The starting design is a 66-residue minibinder with three helices, set against a methylated-DNA-[protein]-cysteine S-methyltransferase DNA binding domain-containing protein. All structures and outcomes described here come from computation, not measurement.

Target sequence: MKPFTERAVNIIADIPQGKVMTYGQIAELAGSPRAARQVVRILHSMSEKYKLPWHRVLNSKGEIGFRDEEQMMGQRLSLEAEGVHFIGNNRIELGKYQHHPESEWNTHTEVSIKQTENEGK

Starting design: QNSRRSLKEGRSLLEMLISIAPDIRFASEEAEARFERMLRELQEALERGDAEEFWRIFYRYFEEDQ

Predicted complex (target, then binder):
């Protein structure tokens, strides 16, 4: 597995219930900000195998990308079951639900752990 | 088992690729044009019902980003 793919899979797998991320956000955090297309490919090829919460990934407008009504409603229902409220048929308020893992990493736990690991190991 | 990719699967993938266009930071106008061309070719393959051509176009495009 390529390093970018491995990082993207881990980021997606760790999206908390009731939160979402965008394709571009995942690509940037995985180390290739121009690779949102690759995130779509990864979700398509690997979600079933790795049990990825693909339903928690939306575009940068906070929209479900499927135009097929059955697939769109399936993703919407999965998010609604997790407490996400839609403001239209396929859109959410990203500011309310967007997960920012680097913010959590930078507040105390991630920064402290990484510094300790580098120094003590 | 056999990796027979369907047209239904391809249509869903194409819809997702179209929907993420606002998320893409293209390196150049040429990179953007190549992406848009790939999308058009995928759509045409779907309209012809040509699953084999659809998946050939898809894998070829992403192979160049190896």
């Amino acid at each position: 597995m390529k390093p970018f793919t491995e990082r993207a899979v881990n980021i997606i797998a760790d999206i908390p219930q009731g939160k979402v991320m965008t394709y571009g956000q995942i690509a940037e955090l995985a180390g290739s900000p121009r690779a949102a297309r690759q995130v779509v490919r990864i979700l398509h090829s690997m979600s079933e195998k790795y049990k990825l919460p693909w339903h928690r990934v939306l575009n940068s407008k906070g929209e479900i990308g499927f135009r097929d009504e059955e697939q769109m409603m399936g993703q919407r229902l999965s998010l609604e079951a997790e407490g996400v409220h839609f403001i239209g048929n396929n859109r959410i308020e990203l500011g309310k639900y967007q997960h920012h893992p680097e913010s959590e990493w930078n507040t105390h736990t991630e920064v402290s752990i990484k510094q300790t690991e580098n120094e003590g190991k | 088992q056999n990796s027979r990719r369907s047209l239904k699967e391809g249509r869903s993938l194409l819809e997702m690729l179209i929907s993420i266009a606002p998320d893409i930071r293209f390196a150049s106008e040429e990179a953007e044009a190549r992406f848009e061309r790939m999308l058009r070719e995928l759509q045409e393959a779907l309209e012809r019902g040509d699953a084999e051509e659809f998946w050939r176009i898809f894998y070829r495009y992403f192979e160049e980003d190896q």

The binder's first helix lies across the target, with Leu13 against target His44, Met16, Leu17 and Ile20 around target Val40, and Asp23 hydrogen bonded to target Ser60. The following loop and the other two helices gather around target Arg37, and the third helix also meets target Gln38, Arg41 and His44. Each design makes substitutions in the best binder so far, called the reference, and is compared with it.

What does I24P/Y61H/F62R do to the starting design? Loop residue Ile24 and third-helix residues Tyr61 and Phe62 all touch target Arg37, with Tyr61 hydrogen bonding to it and Phe62 also reaching target Gln38 and Arg41.

The result is a large predicted loss, and the binder cannot be placed reliably. An arginine near two target arginines may be repelled, though the other substitutions could also contribute.

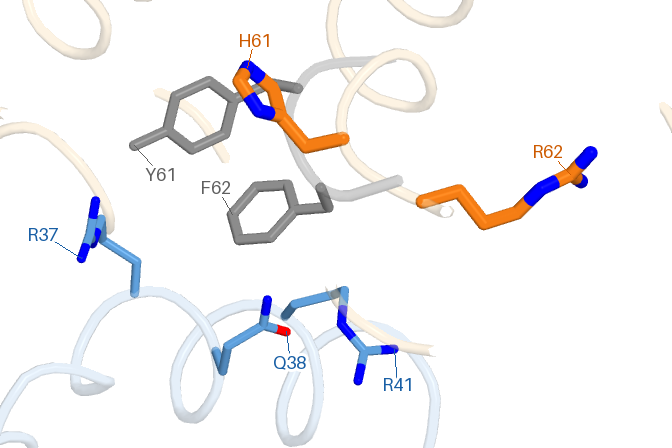
F62R and Y61H are overlaid on the reference pose near target Arg37, Gln38 and Arg41, with old side chains gray, new ones orange and target residues blue. Only one of the repeated predictions is pictured each time, with dashes for its possible hydrogen bonds; the text follows the consensus of the predictions, so the two can differ.

How does L13H/E15V/A27Y fare? In the first helix, Leu13 rests on target His44 and Glu15 hydrogen bonds to the backbone of target Arg67, while loop residue Ala27 grazes target Arg34.

This design ranks far lower, with no dependable binding arrangement. Losing leucine's nonpolar surface or glutamate's hydrogen bond could be responsible, as could the added bulk in the loop.

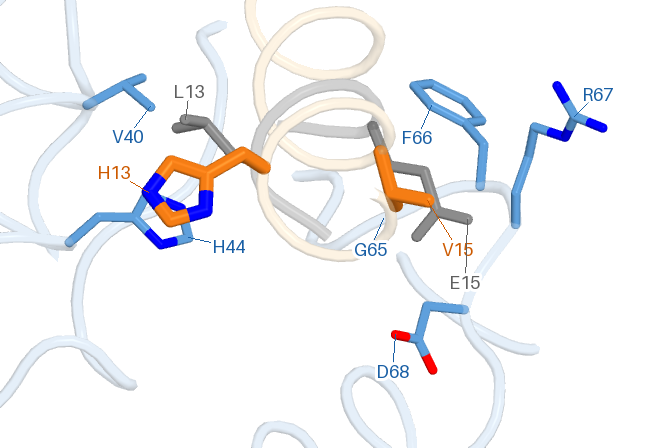
E15V and L13H are shown with target Val40, His44, Phe66 and Arg67.

What follows from I20R/Y61V/F62L? Ile20 sits among target Tyr23, Ala36, Arg37 and Val40, and the binder's Tyr61 and Phe62 flank that same arginine.

The predicted effect is strongly negative, and the binder's position becomes uncertain. A long, charged side chain probably suits Ile20's largely nonpolar site poorly, but two aromatic rings disappear at the same time.

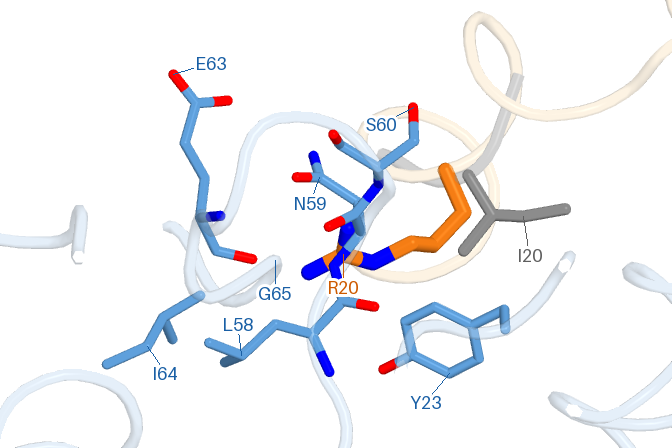
I20R is overlaid on the reference pose beside target Tyr23, Asn59, Ser60 and Gly65.

Where does M16Y/R25W/Q66W rank? Met16 lies against target Val40 and Phe66, loop residue Arg25 skims target Pro33 and Arg34, and the terminal Gln66 hydrogen bonds to target Lys2.

It falls far below the reference and yields no trustworthy pose. Each substitution exchanges a flexible side chain for a bulky ring, which may be difficult to accommodate.

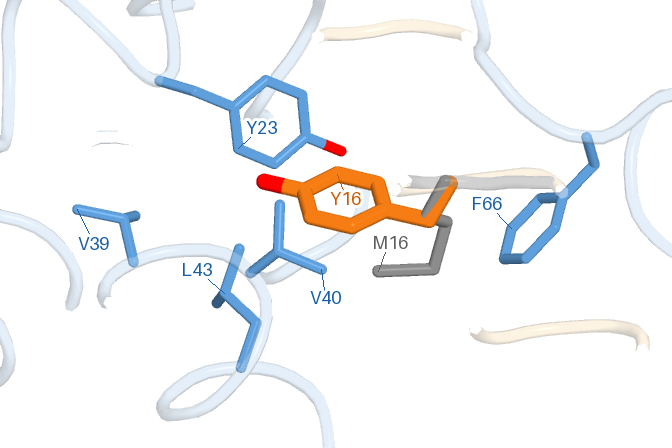
M16Y is overlaid on the reference pose among target Tyr23, Val40, Leu43 and Phe66.

What does S19N do alone? Ser19, in the first helix, touches target Gly65 and uses its backbone to hydrogen bond with target Asn59.

It brings a predicted loss. Asn19 still contacts both target residues, but the backbone hydrogen bond is gone, suggesting that a small side chain lets the helix approach this target loop more favorably.

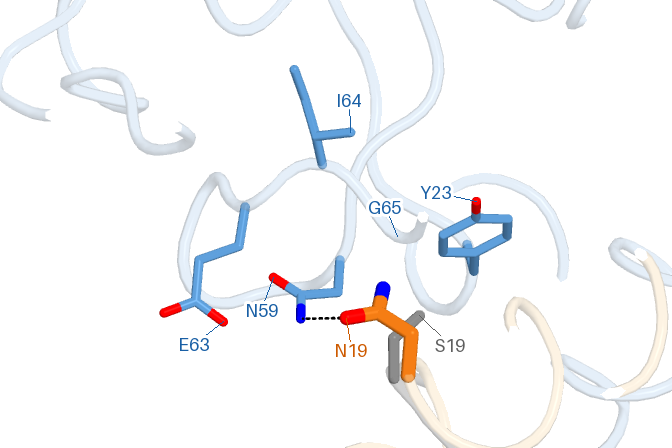
S19N is shown with target Tyr23, Asn59 and Gly65.

How does I24L/F58W/F62L compare? Ile24 contacts target Arg37, third-helix Phe58 leans on target Arg41, and Phe62 spans both arginines and target Gln38.

The predicted loss is large, and the binder shifts. Leu24 now meets target Ala36 and Val39, Trp58 touches target Val40 and hydrogen bonds to target His44, and Leu62 lies against target Val40, Arg41 and His44. New contacts form with target Leu43 and Ser47, but binder Leu13 leaves target His44, and binder Ile20 leaves target Ala36 and Arg37. The new arrangement apparently fails to repay the packing it disrupts.

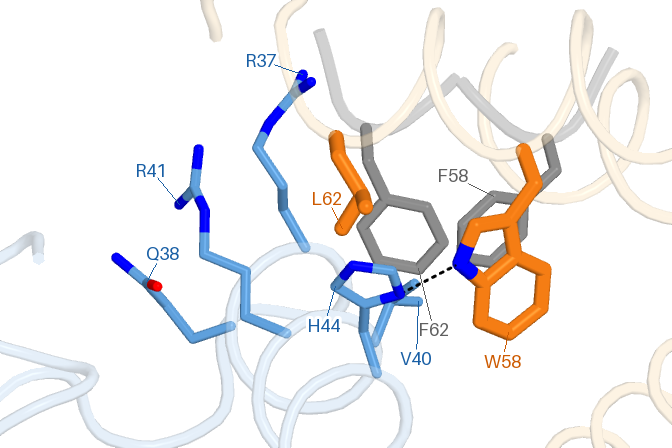
F62L and F58W are shown with target Arg37, Val40, Arg41 and His44.

What is the effect of I24V/R25A/F62L? Ile24 and Phe62 both border target Arg37, and Arg25 lightly brushes target Pro33 and Arg34.

The design ranks far lower and has no well-defined placement. All three side chains shrink, which may leave too little surface against target Arg37 and its neighbors.

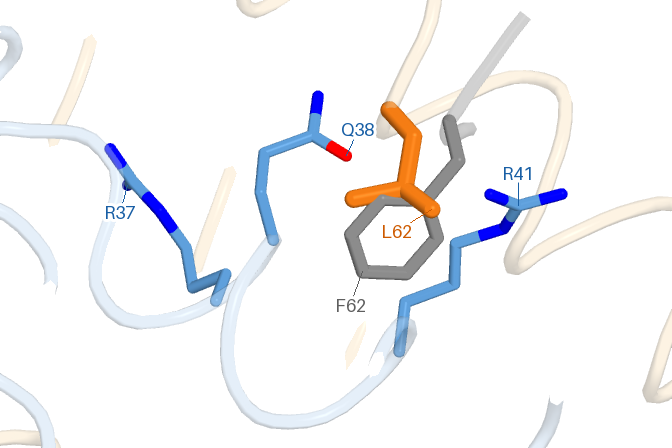
F62L is shown beside target Arg37, Gln38 and Arg41.

What happens with M16F by itself? The first-helix methionine it replaces touches target Val40 and Phe66.

This substitution is enough for a large predicted loss, leaving no reliable pose. Phenylalanine is also hydrophobic, so shape is the likely issue: methionine can bend where a rigid ring cannot. The earlier design containing M16Y fits that reading.

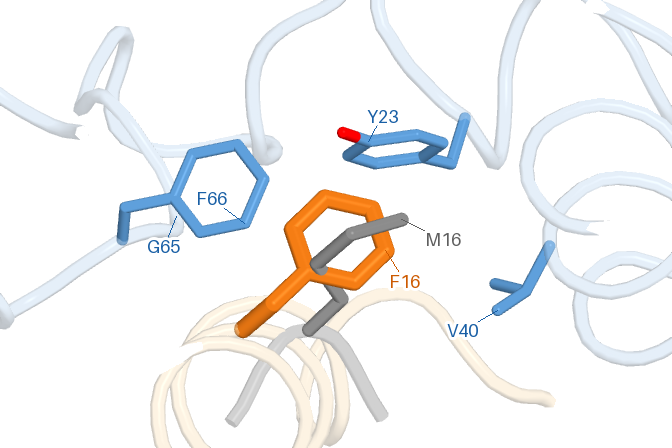
M16F is shown among target Tyr23, Val40, Gly65 and Phe66.

How does the binder respond to E9K/A27V/Q66D? First-helix Glu9 hydrogen bonds to target His44, Gln66 does so to target Lys2, and Ala27 just reaches target Arg34.

The predicted effect is negative. Neither Lys9 nor Asp66 holds a lasting target contact, Val27 remains marginal, and binder Phe26 loses its contact with target Arg37. The missing hydrogen bonds plausibly contribute.

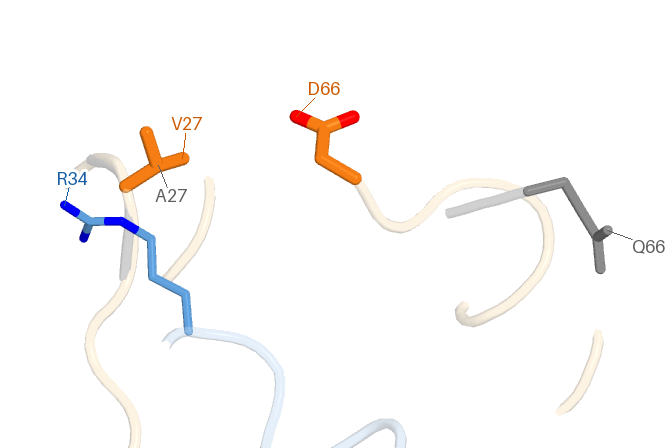
Q66D and A27V are shown with target Arg34, the old binder overlaid on the new pose.

What does L13T change? Leu13 presents a nonpolar side chain to the ring of target His44.

A large predicted loss follows, even though Thr13 forms a hydrogen bond to that histidine. Leucine's packing seems to be worth more than the polar contact, and threonine's branching near the backbone is also less favorable in a helix.

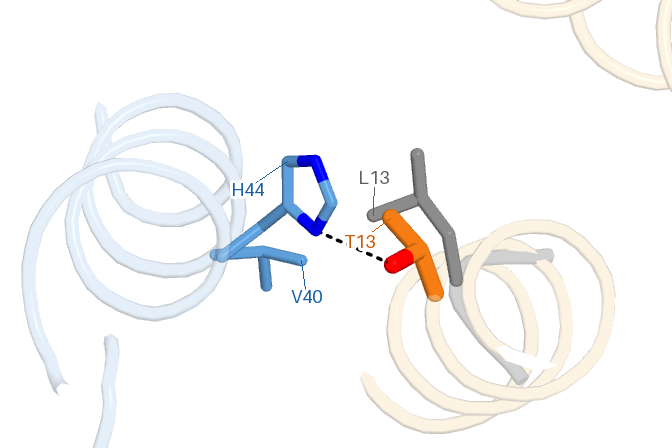
L13T is shown with target Val40 and His44.

Where does S19E/R25I/F62Y land? Ser19 adjoins target Asn59 and Gly65, Arg25 is at the fringe of target Pro33 and Arg34, and Phe62 covers target Arg37, Gln38 and Arg41.

It ranks far lower, and its contacts cannot be read with confidence. Crowding at binder position 19 would agree with S19N, although the other substitutions cannot be excluded.

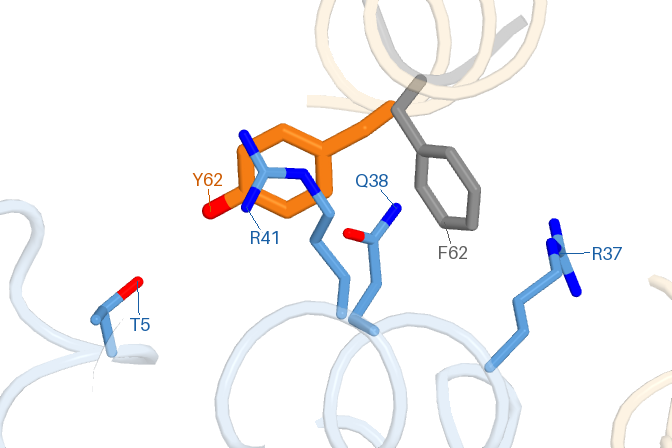
F62Y is shown with target Thr5, Arg37, Gln38 and Arg41.

What comes of F26Y? Phe26, in the loop after the first helix, rests against target Arg37.

The result is a large predicted gain, and this design becomes the reference. Tyr26 keeps the contact with target Arg37, while binder Tyr61 gives up its packing against that residue. A more polar ring may suit the charged surroundings, but the contacts do not explain the size of the gain.

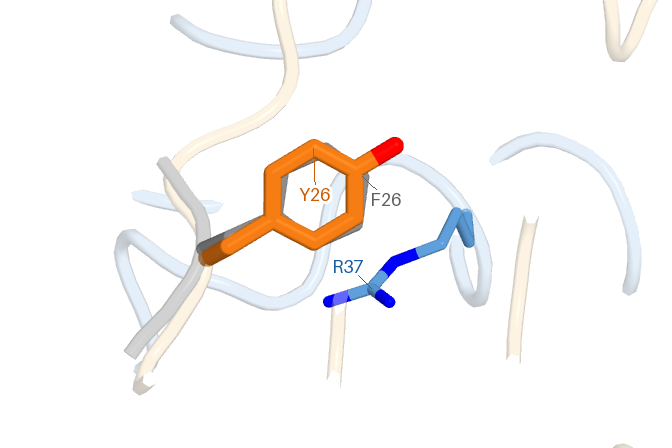
F26Y is shown beside target Arg37.

With Tyr26 carried forward, what does D23L/I24M/F62K do? In this reference, Asp23 hydrogen bonds to the backbone of target Tyr23, Gly24 and Ser60, and to that serine's side chain. Binder Ile24 and Phe62 touch target Arg37.

The predicted effect is strongly negative, with no credible placement. Leucine cannot reproduce aspartate's hydrogen bonds, and lysine brings positive charge toward the target's arginines; either could be costly.

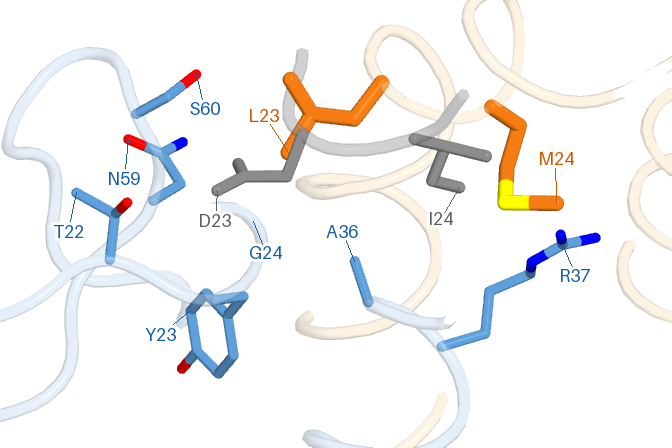
D23L and I24M are overlaid on the reference pose near target Tyr23, Gly24, Arg37 and Ser60.

How does S12A/E15D/F58Y fare? First-helix Ser12 touches target Phe66 and hydrogen bonds to target Gln71, Glu15 hydrogen bonds to the backbone of target Arg67 and Asp68, and Phe58 meets target Arg41 and His44.

It ranks higher and becomes the reference, keeping all three substitutions. Ala12 stays against target Phe66 and Asp15 against target Arg67, both without the former hydrogen bonds, while Tyr58 makes only glancing contact. Elsewhere, binder Asp65 gains a salt bridge to target Arg37. That bridge or alanine's preference for helices may help, but no single substitution can be credited.

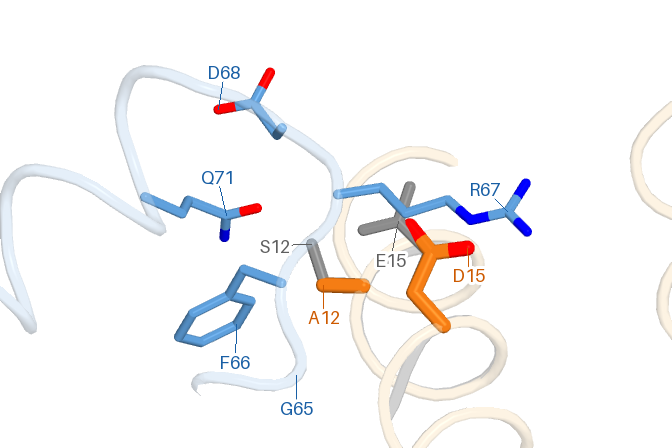
E15D and S12A are shown with target Phe66, Arg67, Asp68 and Gln71.

What follows from L13A/Y58Q/Q66K? Leu13 lies on target His44, Tyr58 grazes target Arg41 and His44, and Gln66 now hydrogen bonds to target Gln38.

The predicted loss is large. None of the new residues keeps a consistent target contact, and binder Glu9 loses its hydrogen bond to target His44. As with L13T, reduced packing around that histidine is a plausible cause.

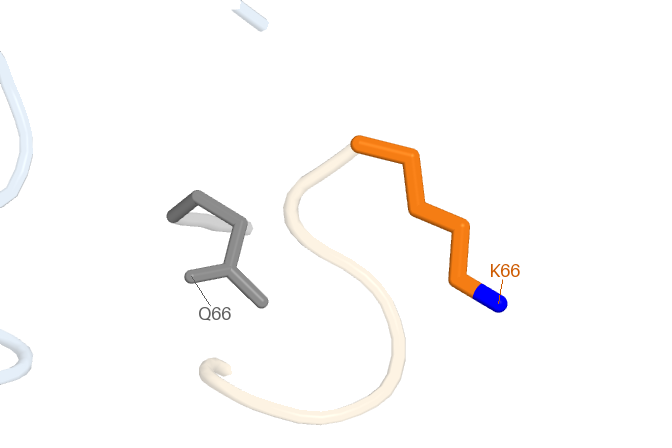
Q66K is shown with the old binder overlaid on the new pose.

What does A31D do? Ala31, in the second helix, is only just within reach of target Arg37.

The predicted effect is about neutral, so the reference stands. Asp31 forms a salt bridge with target Arg37, but binder Asp65 loses its own, and binder Ala27 loses contact with target Arg34. One bridge appears simply to replace the other.

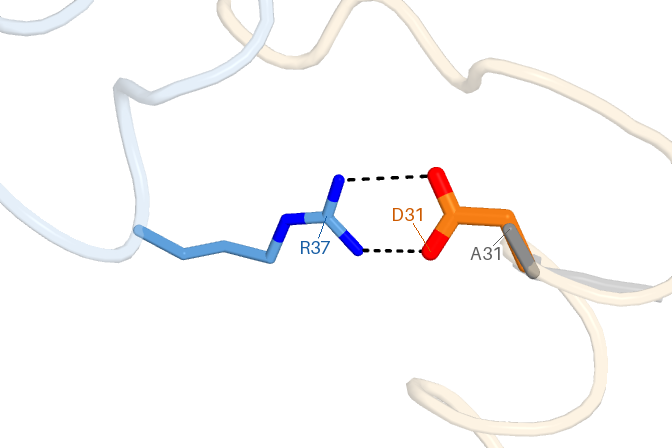
A31D is shown beside target Arg37.

The best design overall carries S12A/E15D/F26Y/F58Y, ranks far higher than the start and has a confidently predicted interface.

Final design: QNSRRSLKEGRALLDMLISIAPDIRYASEEAEARFERMLRELQEALERGDAEEFWRIYYRYFEEDQ

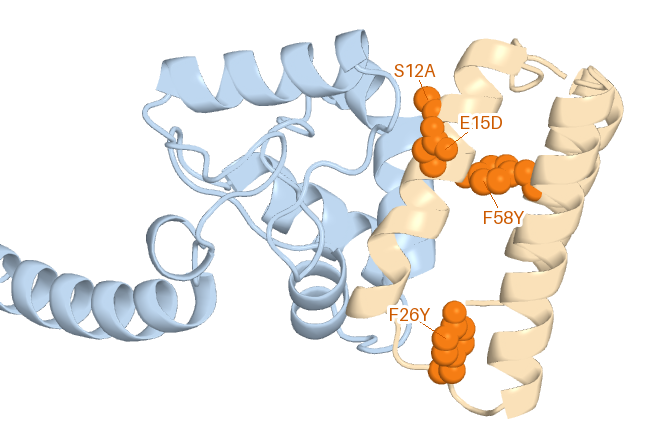
The final complex shows the target in pale blue and the binder in pale orange, with the S12A/E15D/F26Y/F58Y side chains as orange spheres.

Against this target, the predictions favor a first helix with a closely fitted nonpolar face: leucine at 13 against target His44, flexible methionine at 16 between target Val40 and Phe66, and Leu17 and Ile20 around that valine. A small serine at 19 suits the target loop at Asn59 and Gly65, while aspartate at 23 supplies hydrogen bonds to the target's backbone. Single substitutions support the choices at 13, 16 and 19; the others rest on contacts or combined changes.

Around target Arg37, the predictions favor aromatic and aliphatic side chains with an acidic partner nearby. Binder Tyr26 is the clearest predicted gain, and Ile24, Phe35, Tyr61, Phe62 and Asp65 complete the site. Every design replacing Phe62 ranks far lower, although none changes it alone. The predictions argue against rings at 16, small or polar residues at 13, larger ones at 19 and, less directly, positive charge at 20 or 62. They also give little reason to add a hydrogen bond or salt bridge that displaces an existing contact.